# Substitutions in a minibinder against a putative sensory transduction regulator

The target was a putative sensory transduction regulator from Propionibacteriales.

Target sequence: MDVRTSTQRRWLRSHLSTLLATITGEPVTADGDGDFPVRGLTSQAWVRPRTGDPWGVQVFATAARDVPARVAVLREINEQNAAHLGTRVYWVEGLVVVDCFVFADAVTEETLTAVVGRVLHLADSIGPVLTALHGGTTFHSASSASAA

Starting binder sequence: RRDDDDEDEEMMKNFRKSLKKELKDAGISDDKQKKTRKLVEKLIDDASEDAYEDIYEETGNPDIAWVISKIIRHVVRLRRRR

Predicted complex (target, then binder):
């Protein structure tokens, strides 16, 4: 890893920390993988700084786990991809993942808020549907989100 | 057609099981759980795509109501495609 890539990573992590604190209203600390966790209603997302090519931010969420690879599930995923510009949804090893990428020079409070919101909203919308109808579990239960 | 009916029956069995679990885990009283399950069946039979307010009024839980309303809408729309 060269000096430019290390500098890009440091800047991006600092930038993300500041923006995510503003967006969530509380400090968000990178985890052991360098990802910033952001909790949805039923999904769990992470904001990951990406260096090199491409340089930017990946926002990805686990909508569901242990989902069977049924044709009905894969058809629903295809329909989601056809319906939503700028995000992707995919099944891998029982996980249903929603993600979106933002190039580093386009990362602002406004764009990050929009992308985090879109990824979480889509993951929260499809995870419960897929798991309730086909099996598996969401990352978080909605009852846990309502606990106060 | 026969395959659609079997798929729908399995889907509904899975949903009813999931619904029971979600309501129990949310700490909703047994009486309200029964009423909510009956309400969900009625909303699906009525093909109601906008179930949020009805579920919220019965459960008092906005997050559960939002999740359940999304599932109901999906089931209603799937049945229309048959």
């Amino acid at each position: 890893m060269d000096v430019r890539t290390s500098t890009q990573r440091r800047w991006l992590r600092s930038h993300l920390s500041t923006l995510l604190a503003t967006i969530t209203g509380e400090p968000v600390t990178a985890d052991g993988d360098g990802d910033f966790p952001v909790r949805g209603l039923t999904s769990q997302a992470w904001v990951r700084p990406r260096t090199g090519d491409p340089w930017g931010v990946q926002v990805f969420a686990t909508a569901a786990r242990d989902v069977p690879a049924r044709v009905a599930v894969l058809r629903e995923i295809n329909e989601q991809n056809a319906a939503h510009l700028g995000t992707r949804v995919y099944w891998v090893e029982g996980l249903v993942v929603v993600d979106c990428f933002v190039f580093a020079d386009a990362v602002t409070e406004e764009t990050l808020t929009a992308v985090v919101g879109r990824v979480l909203h889509l993951a929260d919308s499809i995870g419960p549907v897929l798991t309730a109808l086909h099996g598996g579990t969401t990352f978080h239960s909605a009852s846990s989100a309502s606990a106060a | 057609r026969r395959d659609d009916d079997d798929e729908d029956e399995e889907m509904m069995k899975n949903f009813r099981k999931s619904l029971k679990k979600e309501l129990k885990d949310a700490g909703i009283s047994d009486d309200k759980q029964k009423k909510t399950r009956k309400l969900v069946e009625k909303l699906i039979d009525d093909a109601s795509e906008d179930a949020y307010e009805d579920i919220y009024e019965e459960t008092g839980n906005p997050d559960i109501a939002w999740v359940i309303s999304k599932i109901i809408r999906h089931v209603v729309r799937l049945r229309r495609r048959r």

All structures and effects on binding described here were computed by a prediction model, not measured in a laboratory.

## 1. Phe15→Leu, Trp66→Phe and Ile71→Pro

In binder helix 1, Phe15 touched target Leu133 and shared a backbone hydrogen bond with target Ala132. In helix 4, Trp66 lay against target Leu41, Asp124 and Ser125, and Ile71 against target Pro128, Val129 and Ala132. Under these substitutions, predicted affinity went up, and the variant became the working design.

Leu15 kept the old contacts, Phe66 exchanged target Ser125 for His121, and Pro71 exchanged target Pro128 for Leu133. Binder Glu7 gained a salt bridge to target Arg75, and binder His74 a hydrogen bond to target Glu76. Smaller nonpolar side chains may have let the helices settle better, though no substitution was tested alone.

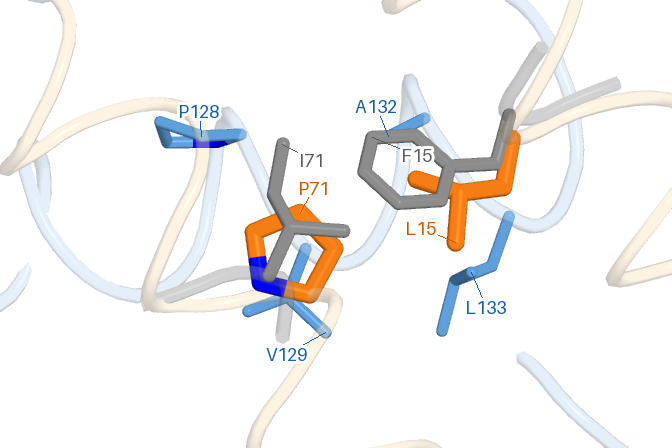
Ile71→Pro and Phe15→Leu beside target Pro128, Val129, Ala132 and Leu133, with old side chains gray, new ones orange and target residues blue. Dashes in these pictures mark polar contacts in a single prediction; only those that persist from model to model count as bonds in the text.

## 2. Met11→Glu, Leu43→Ile and Phe66→Trp

Binder Met11 rested on target Leu133 and His134, and binder Phe66 on target Leu41, His121 and Asp124. Leu43, in binder helix 2, had no lasting target contact. In terms of predicted binding, this variant was a large step backward from the working design.

It could not be placed reliably on the target. Since the starting design had accommodated Trp66, a likelier culprit was Glu11, which put a charge beside a nonpolar leucine.

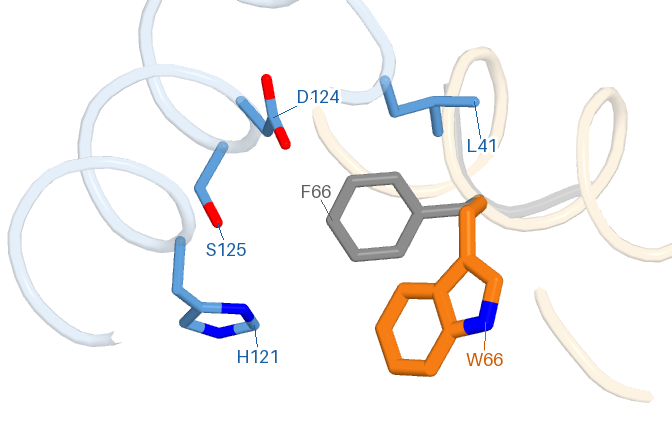
Phe66→Trp overlaid on the earlier design's pose, near target Leu41, His121, Asp124 and Ser125.

## 3. Glu7→Asp and Lys70→Ile

Binder Glu7 paired with target Arg75, while binder Lys70 leaned on target Ser125. Within the binder, these changes sharply decreased predicted affinity and were dropped.

No dependable binding arrangement emerged. Aspartate keeps the negative charge but is a carbon shorter and may have missed the arginine, while branched, nonpolar isoleucine may have suited the serine poorly.

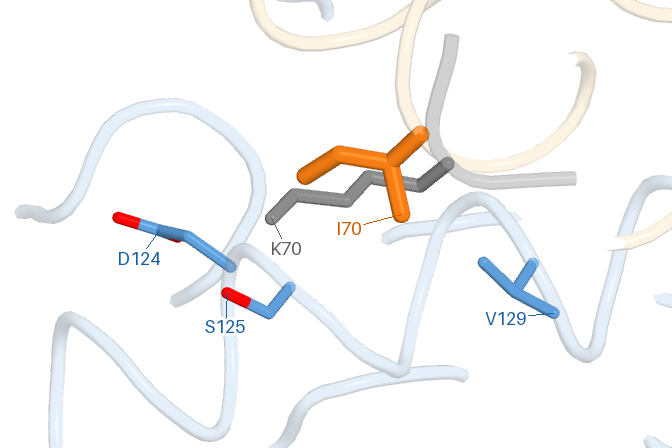
Lys70→Ile with target Asp124, Ser125 and Val129.

## 4. Phe66→His and Arg81→Tyr

Binder Phe66 covered target Leu41, His121 and Asp124, and binder Arg81, late in helix 4, formed a salt bridge with target Glu79. On this prediction, the pair would make binding much weaker, so the working design stood.

His66 still touched target Leu41 and hydrogen-bonded to the backbone of target Asp124, but left target His121. Tyr81 found no stable partner. The new hydrogen bond apparently could not repay the lost packing and charge pairing.

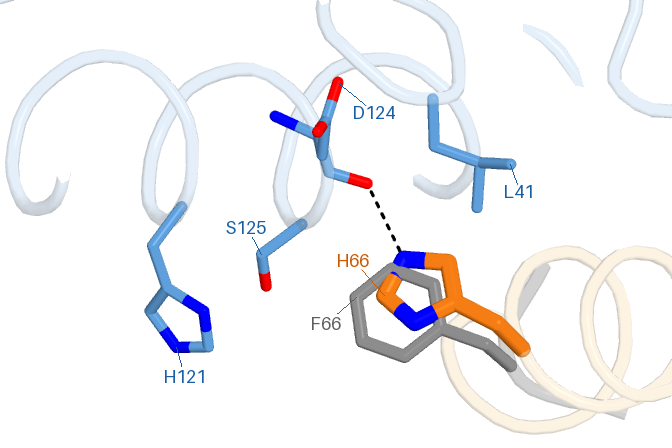
Phe66→His among target Leu41, His121, Asp124 and Ser125.

## 5. Asp25→Glu, His74→Thr and Val75→Ile

The backbone of binder Asp25 hydrogen-bonded to target Ser143. Binder His74 bonded to target Glu76 and touched target Val129 and Leu133, the latter also met by binder Val75. Under these substitutions, modelled affinity fell steeply, and the variant was set aside.

Glu25 bonded to target Ser141 instead, Thr74 lost target Glu76, and Ile75 only grazed target Leu133. Binder Glu7 lost its salt bridge, and binder Asn14 moved its hydrogen bond from the backbone of target Leu133 to that of Ala132. This suggested an unfavorable shift of helix 1, which could not be assigned to any single substitution.

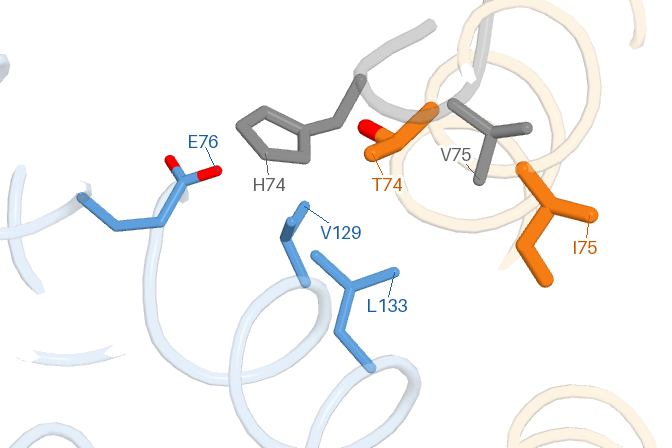
His74→Thr and Val75→Ile beside target Glu76, Val129 and Leu133.

## 6. Met11→Tyr and Asn14→Glu

Binder Met11 contacted target Leu133 and His134, while binder Asn14 touched that leucine and hydrogen-bonded to its backbone. For computed binding, the pair was a major setback relative to the working design.

The binder's position became uncertain. Unlike asparagine, a charged glutamate side chain cannot donate a hydrogen bond, which may have broken the backbone link. A rigid tyrosine ring may also have fitted worse than flexible methionine.

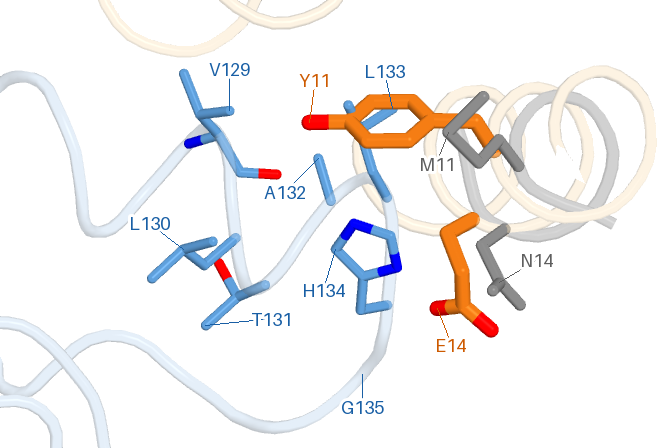
Met11→Tyr and Asn14→Glu superimposed on the earlier design's pose, near target Ala132, Leu133 and His134.

## 7. Asn14→His, Leu15→Arg and Phe66→Tyr

Binder Asn14 and Leu15 held the backbone at target Leu133 and Ala132, respectively, and both touched the leucine. Binder Phe66 met target Leu41, His121 and Asp124. These changes to the binder greatly decreased its expected affinity and were not kept.

The prediction gave no trustworthy complex. Charged arginine against a nonpolar patch was a plausible cause, although the histidine ring or tyrosine hydroxyl could have contributed.

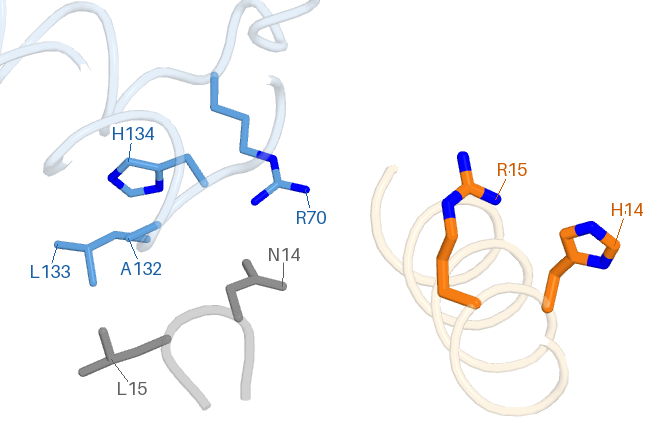
Leu15→Arg and Asn14→His placed on the earlier design's pose, with target Arg70, Ala132, Leu133 and His134.

## 8. Asn14→Tyr, Phe66→Leu and Pro71→Val

Binder Asn14 bonded to the backbone of target Leu133. In helix 4, Phe66 touched target Leu41, His121 and Asp124, and Pro71 sat on target Val129, Ala132 and Leu133. On this prediction, the substitutions would make binding far weaker, and the working design was retained.

The variant had no well-defined placement. Tyrosine may have been too bulky for the asparagine site, and leucine may have lacked the flat surface that phenylalanine offered.

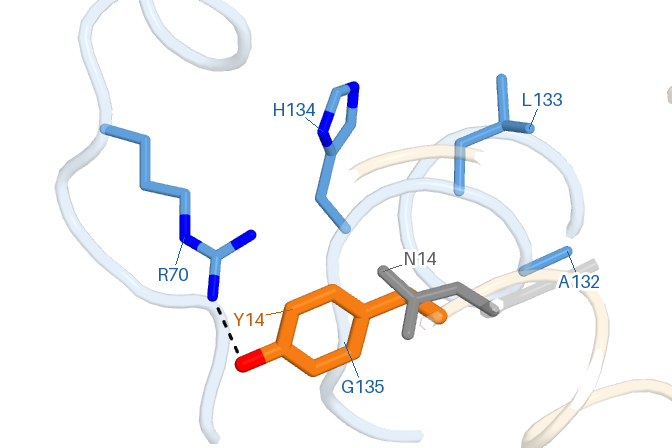
Asn14→Tyr near target Arg70, Ala132, Leu133 and His134.

## 9. Val67→Asn and Lys70→Ser

In binder helix 4, Val67 rested against target Pro128 and Lys70 against target Ser125. Under this pair, predicted affinity dropped heavily, and neither substitution was carried forward.

The modelled complex was too uncertain to show new contacts. Polar asparagine was probably a poor partner for proline's hydrocarbon ring, and serine may have been too short to replace lysine's packing.

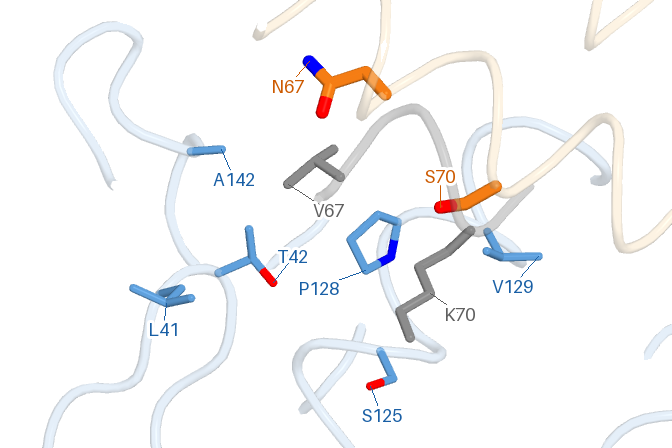
Val67→Asn and Lys70→Ser with target Leu41, Ser125, Pro128 and Val129.

## 10. Ser18→Asn, Lys70→Gln and His74→Thr

Binder Ser18 touched target Ala132, and binder Lys70 touched target Ser125. Binder His74 hydrogen-bonded to target Glu76 and lay on target Val129 and Leu133. In terms of predicted binding, this variant was an improvement and became the working design.

Asn18 and Gln70 kept their predecessors' partners, Thr74 kept only the nonpolar ones, and binder Phe66 extended to target Ser125. The bond to target Glu76 thus appeared dispensable, hinting that variant 5 had suffered from its other substitutions or their combination with Thr74. The gain may have reflected closer packing, but belonged to the group as a whole.

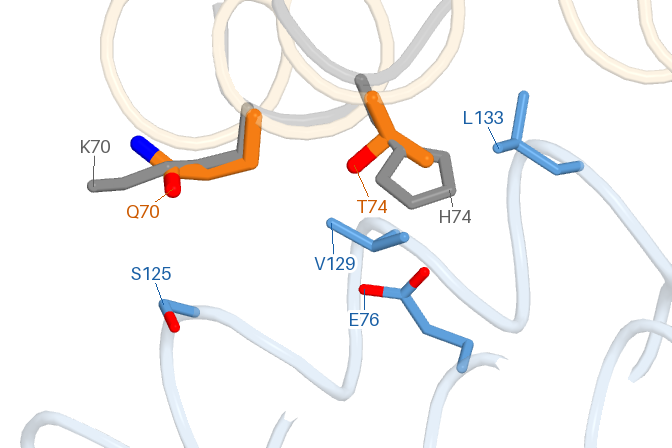
His74→Thr and Lys70→Gln beside target Glu76, Ser125, Val129 and Leu133.

## 11. Asp6→Glu, Glu41→Phe and Val75→Leu

Binder Asp6 in helix 1 and Glu41 in helix 2 made no persistent target contact, whereas binder Val75 touched target Leu133. Within the binder, these changes greatly reduced modelled affinity and were discarded.

No reliable docking was found. As in variant 5, a larger residue at binder position 75 may have fitted poorly, although Phe41 could also have disturbed the binder's fold.

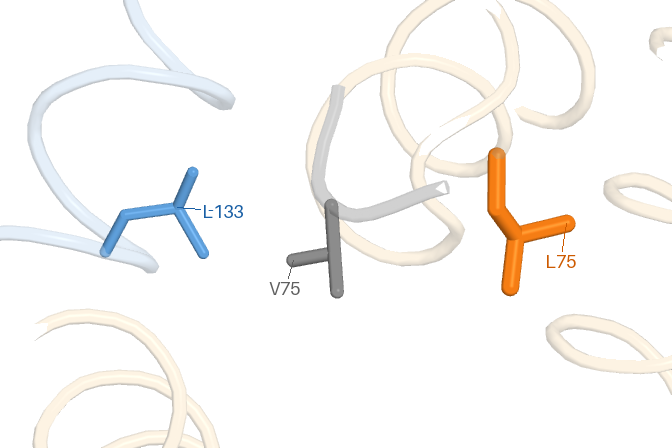
Val75→Leu overlaid on the earlier design's pose, beside target Leu133.

## 12. Glu10→Ile and Asp25→Phe

In binder helix 1, Glu10 only brushed target Arg70 and Leu133, and Asp25 only brushed target Ser143. On this prediction, the substitutions would weaken binding greatly, so the working design stayed.

Both new residues remained marginal, while binder Gln70 lost target Ser125 and binder Pro71 lost target Val129. The added nonpolar bulk bought no packing, and removing a negative charge near arginine may have hurt. The local contacts did not explain so large a loss.

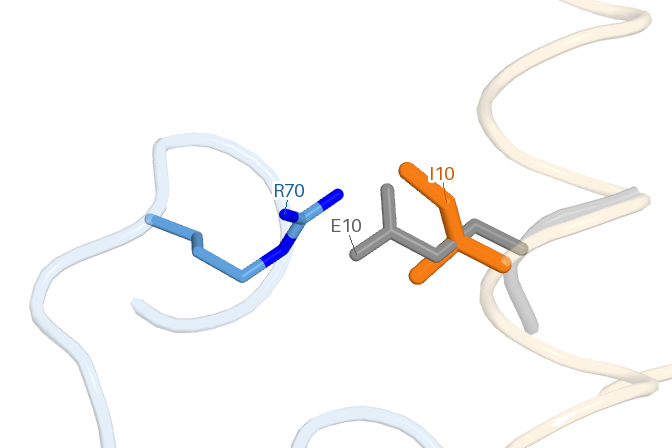
Glu10→Ile near target Arg70.

## 13. Glu7→Lys, Asn61→Gln and Phe66→Gln

Binder Glu7 paired with target Arg75, and Asn61, in a binder loop, grazed target Ser146. Binder Phe66 spanned target Leu41, His121, Asp124 and Ser125. Under these substitutions, computed affinity went far down, and the variant was dropped.

Lys7 and Gln61 had no consistent partners, Gln66 retained only target Leu41, and binder Met11 lost target His134. Reversing a paired charge and removing a broadly packed ring probably both contributed.

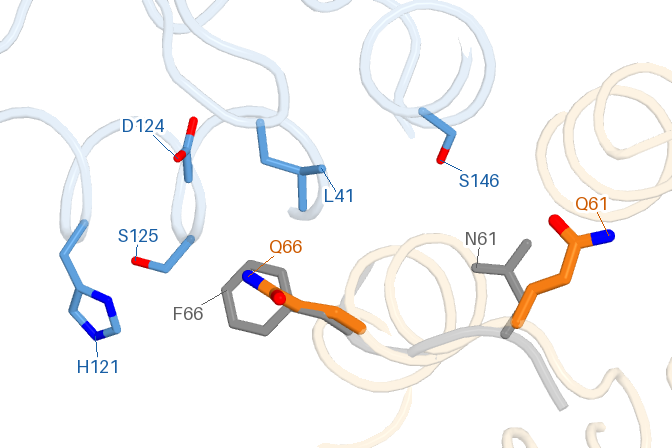
Phe66→Gln and Asn61→Gln with target Leu41, His121, Asp124, Ser125 and Ser146.

## 14. Glu10→Ala, Asn14→Gly and Arg77→Val

Binder Glu10 lightly touched target Arg70 and Leu133, and binder Asn14 bonded to that leucine's backbone. Arg77, in binder helix 4, formed salt bridges with target Glu76 and Glu79. In terms of expected binding, the variant fell far behind the working design.

Its placement was unresolved. None of the replacements could supply a salt bridge or side-chain hydrogen bond, and glycine may also have loosened helix 1.

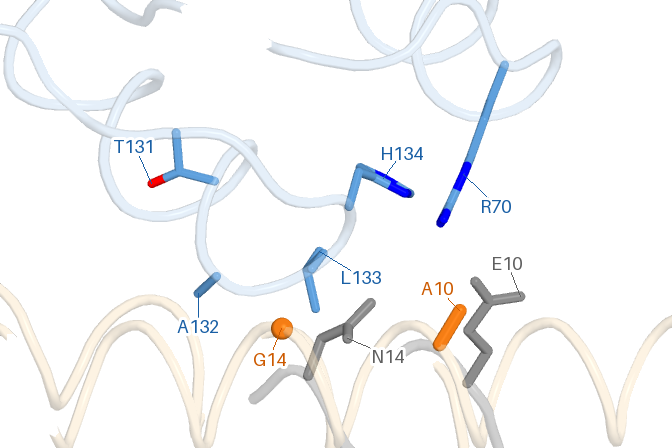
Asn14→Gly and Glu10→Ala near target Arg70, Ala132, Leu133 and His134.

## 15. Gln70→Tyr, Arg77→Tyr and Arg81→His

Binder Gln70 lay against target Ser125. Binder Arg77 paired with target Glu76 and Glu79, and binder Arg81 shared the latter. Changing these binder residues sharply decreased predicted affinity, leaving the working design in place.

No convincing bound arrangement appeared. Largely neutral rings probably could not replace arginine opposite the acidic patch, and Tyr70 may have added crowding.

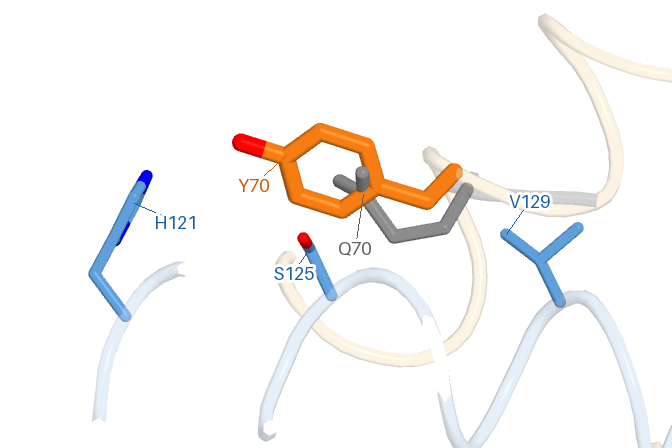
Gln70→Tyr beside target His121, Ser125 and Val129.

## 16. Ala47→Leu and Glu49→Asp

Ala47 and Glu49 lay in a binder loop, without regular contact with the target. On this prediction, the pair would make binding stronger, and the variant became the working design.

Neither new residue engaged the target. Elsewhere, binder Gln70 gained a hydrogen bond to target Ser125, while binder Asp63 lost one to target Ser146. The loop may have influenced how the helices sat, but the contacts did not clearly explain the gain.

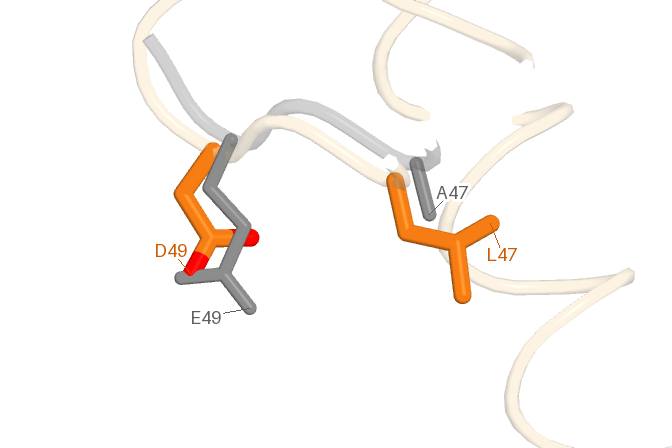
Ala47→Leu and Glu49→Asp, with no target residue near enough to be drawn.

## 17. Phe66→His, Val67→Asn and Thr74→His

In binder helix 4, Phe66 covered target Leu41, His121, Asp124 and Ser125, Val67 met target Pro128, and Thr74 touched target Val129 and Leu133. Under these substitutions, predicted affinity fell steeply, and they were not adopted.

The binder could not be positioned with confidence. Earlier working designs had accommodated His74, so suspicion fell on polar His66 and Asn67, which had also accompanied the losses in variants 4 and 9.

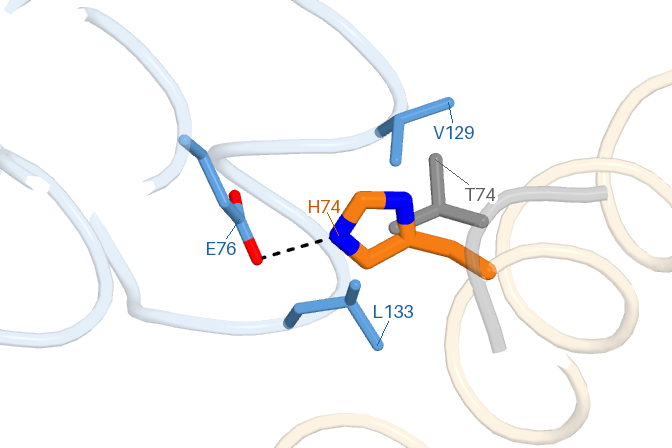
Thr74→His with target Glu76, Val129 and Leu133.

## The final design and what the predictions favored

Variant 16 was the best overall, with far better predicted binding than the start. It carried Phe15→Leu, Ser18→Asn, Ala47→Leu, Glu49→Asp, Trp66→Phe, Lys70→Gln, Ile71→Pro and His74→Thr, and its interface was modelled with confidence.

Final binder sequence: RRDDDDEDEEMMKNLRKNLKKELKDAGISDDKQKKTRKLVEKLIDDLSDDAYEDIYEETGNPDIAFVISQPIRTVVRLRRRR

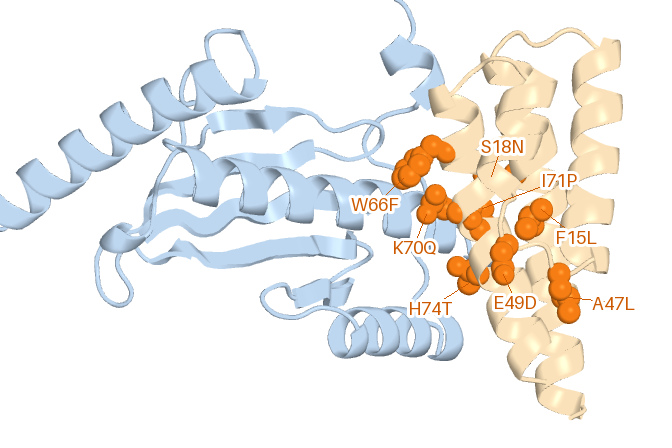
The whole final complex, with the target pale blue, the binder pale orange and side chains that differ from the start as orange spheres.

Because substitutions always came in groups, preferences at single positions remained inferences. The predictions favored binder helices 1 and 4 covering target Pro128, Val129, Ala132 and Leu133 with modestly sized, mostly nonpolar side chains: Met11, Leu15, Val67, Pro71, Thr74 and Val75. They also favored a nonpolar aromatic ring, binder Phe66, against target Leu41 and His121.

Around this core, the preferred polar residues were neutral amides: binder Asn14 at the backbone of target Leu133, binder Asn18 against target Ala132, and binder Gln70 at target Ser125. Complementary charges completed the interface, with binder Glu7 and Glu10 facing target Arg75 and Arg70, and binder Arg77 and Arg81 facing the patch formed by target Glu76 and Glu79.

On the binder, the predictions argued against removing those charges, replacing Asn14, putting charge at positions 11 or 15, making positions 66 or 67 polar, and enlarging Val75.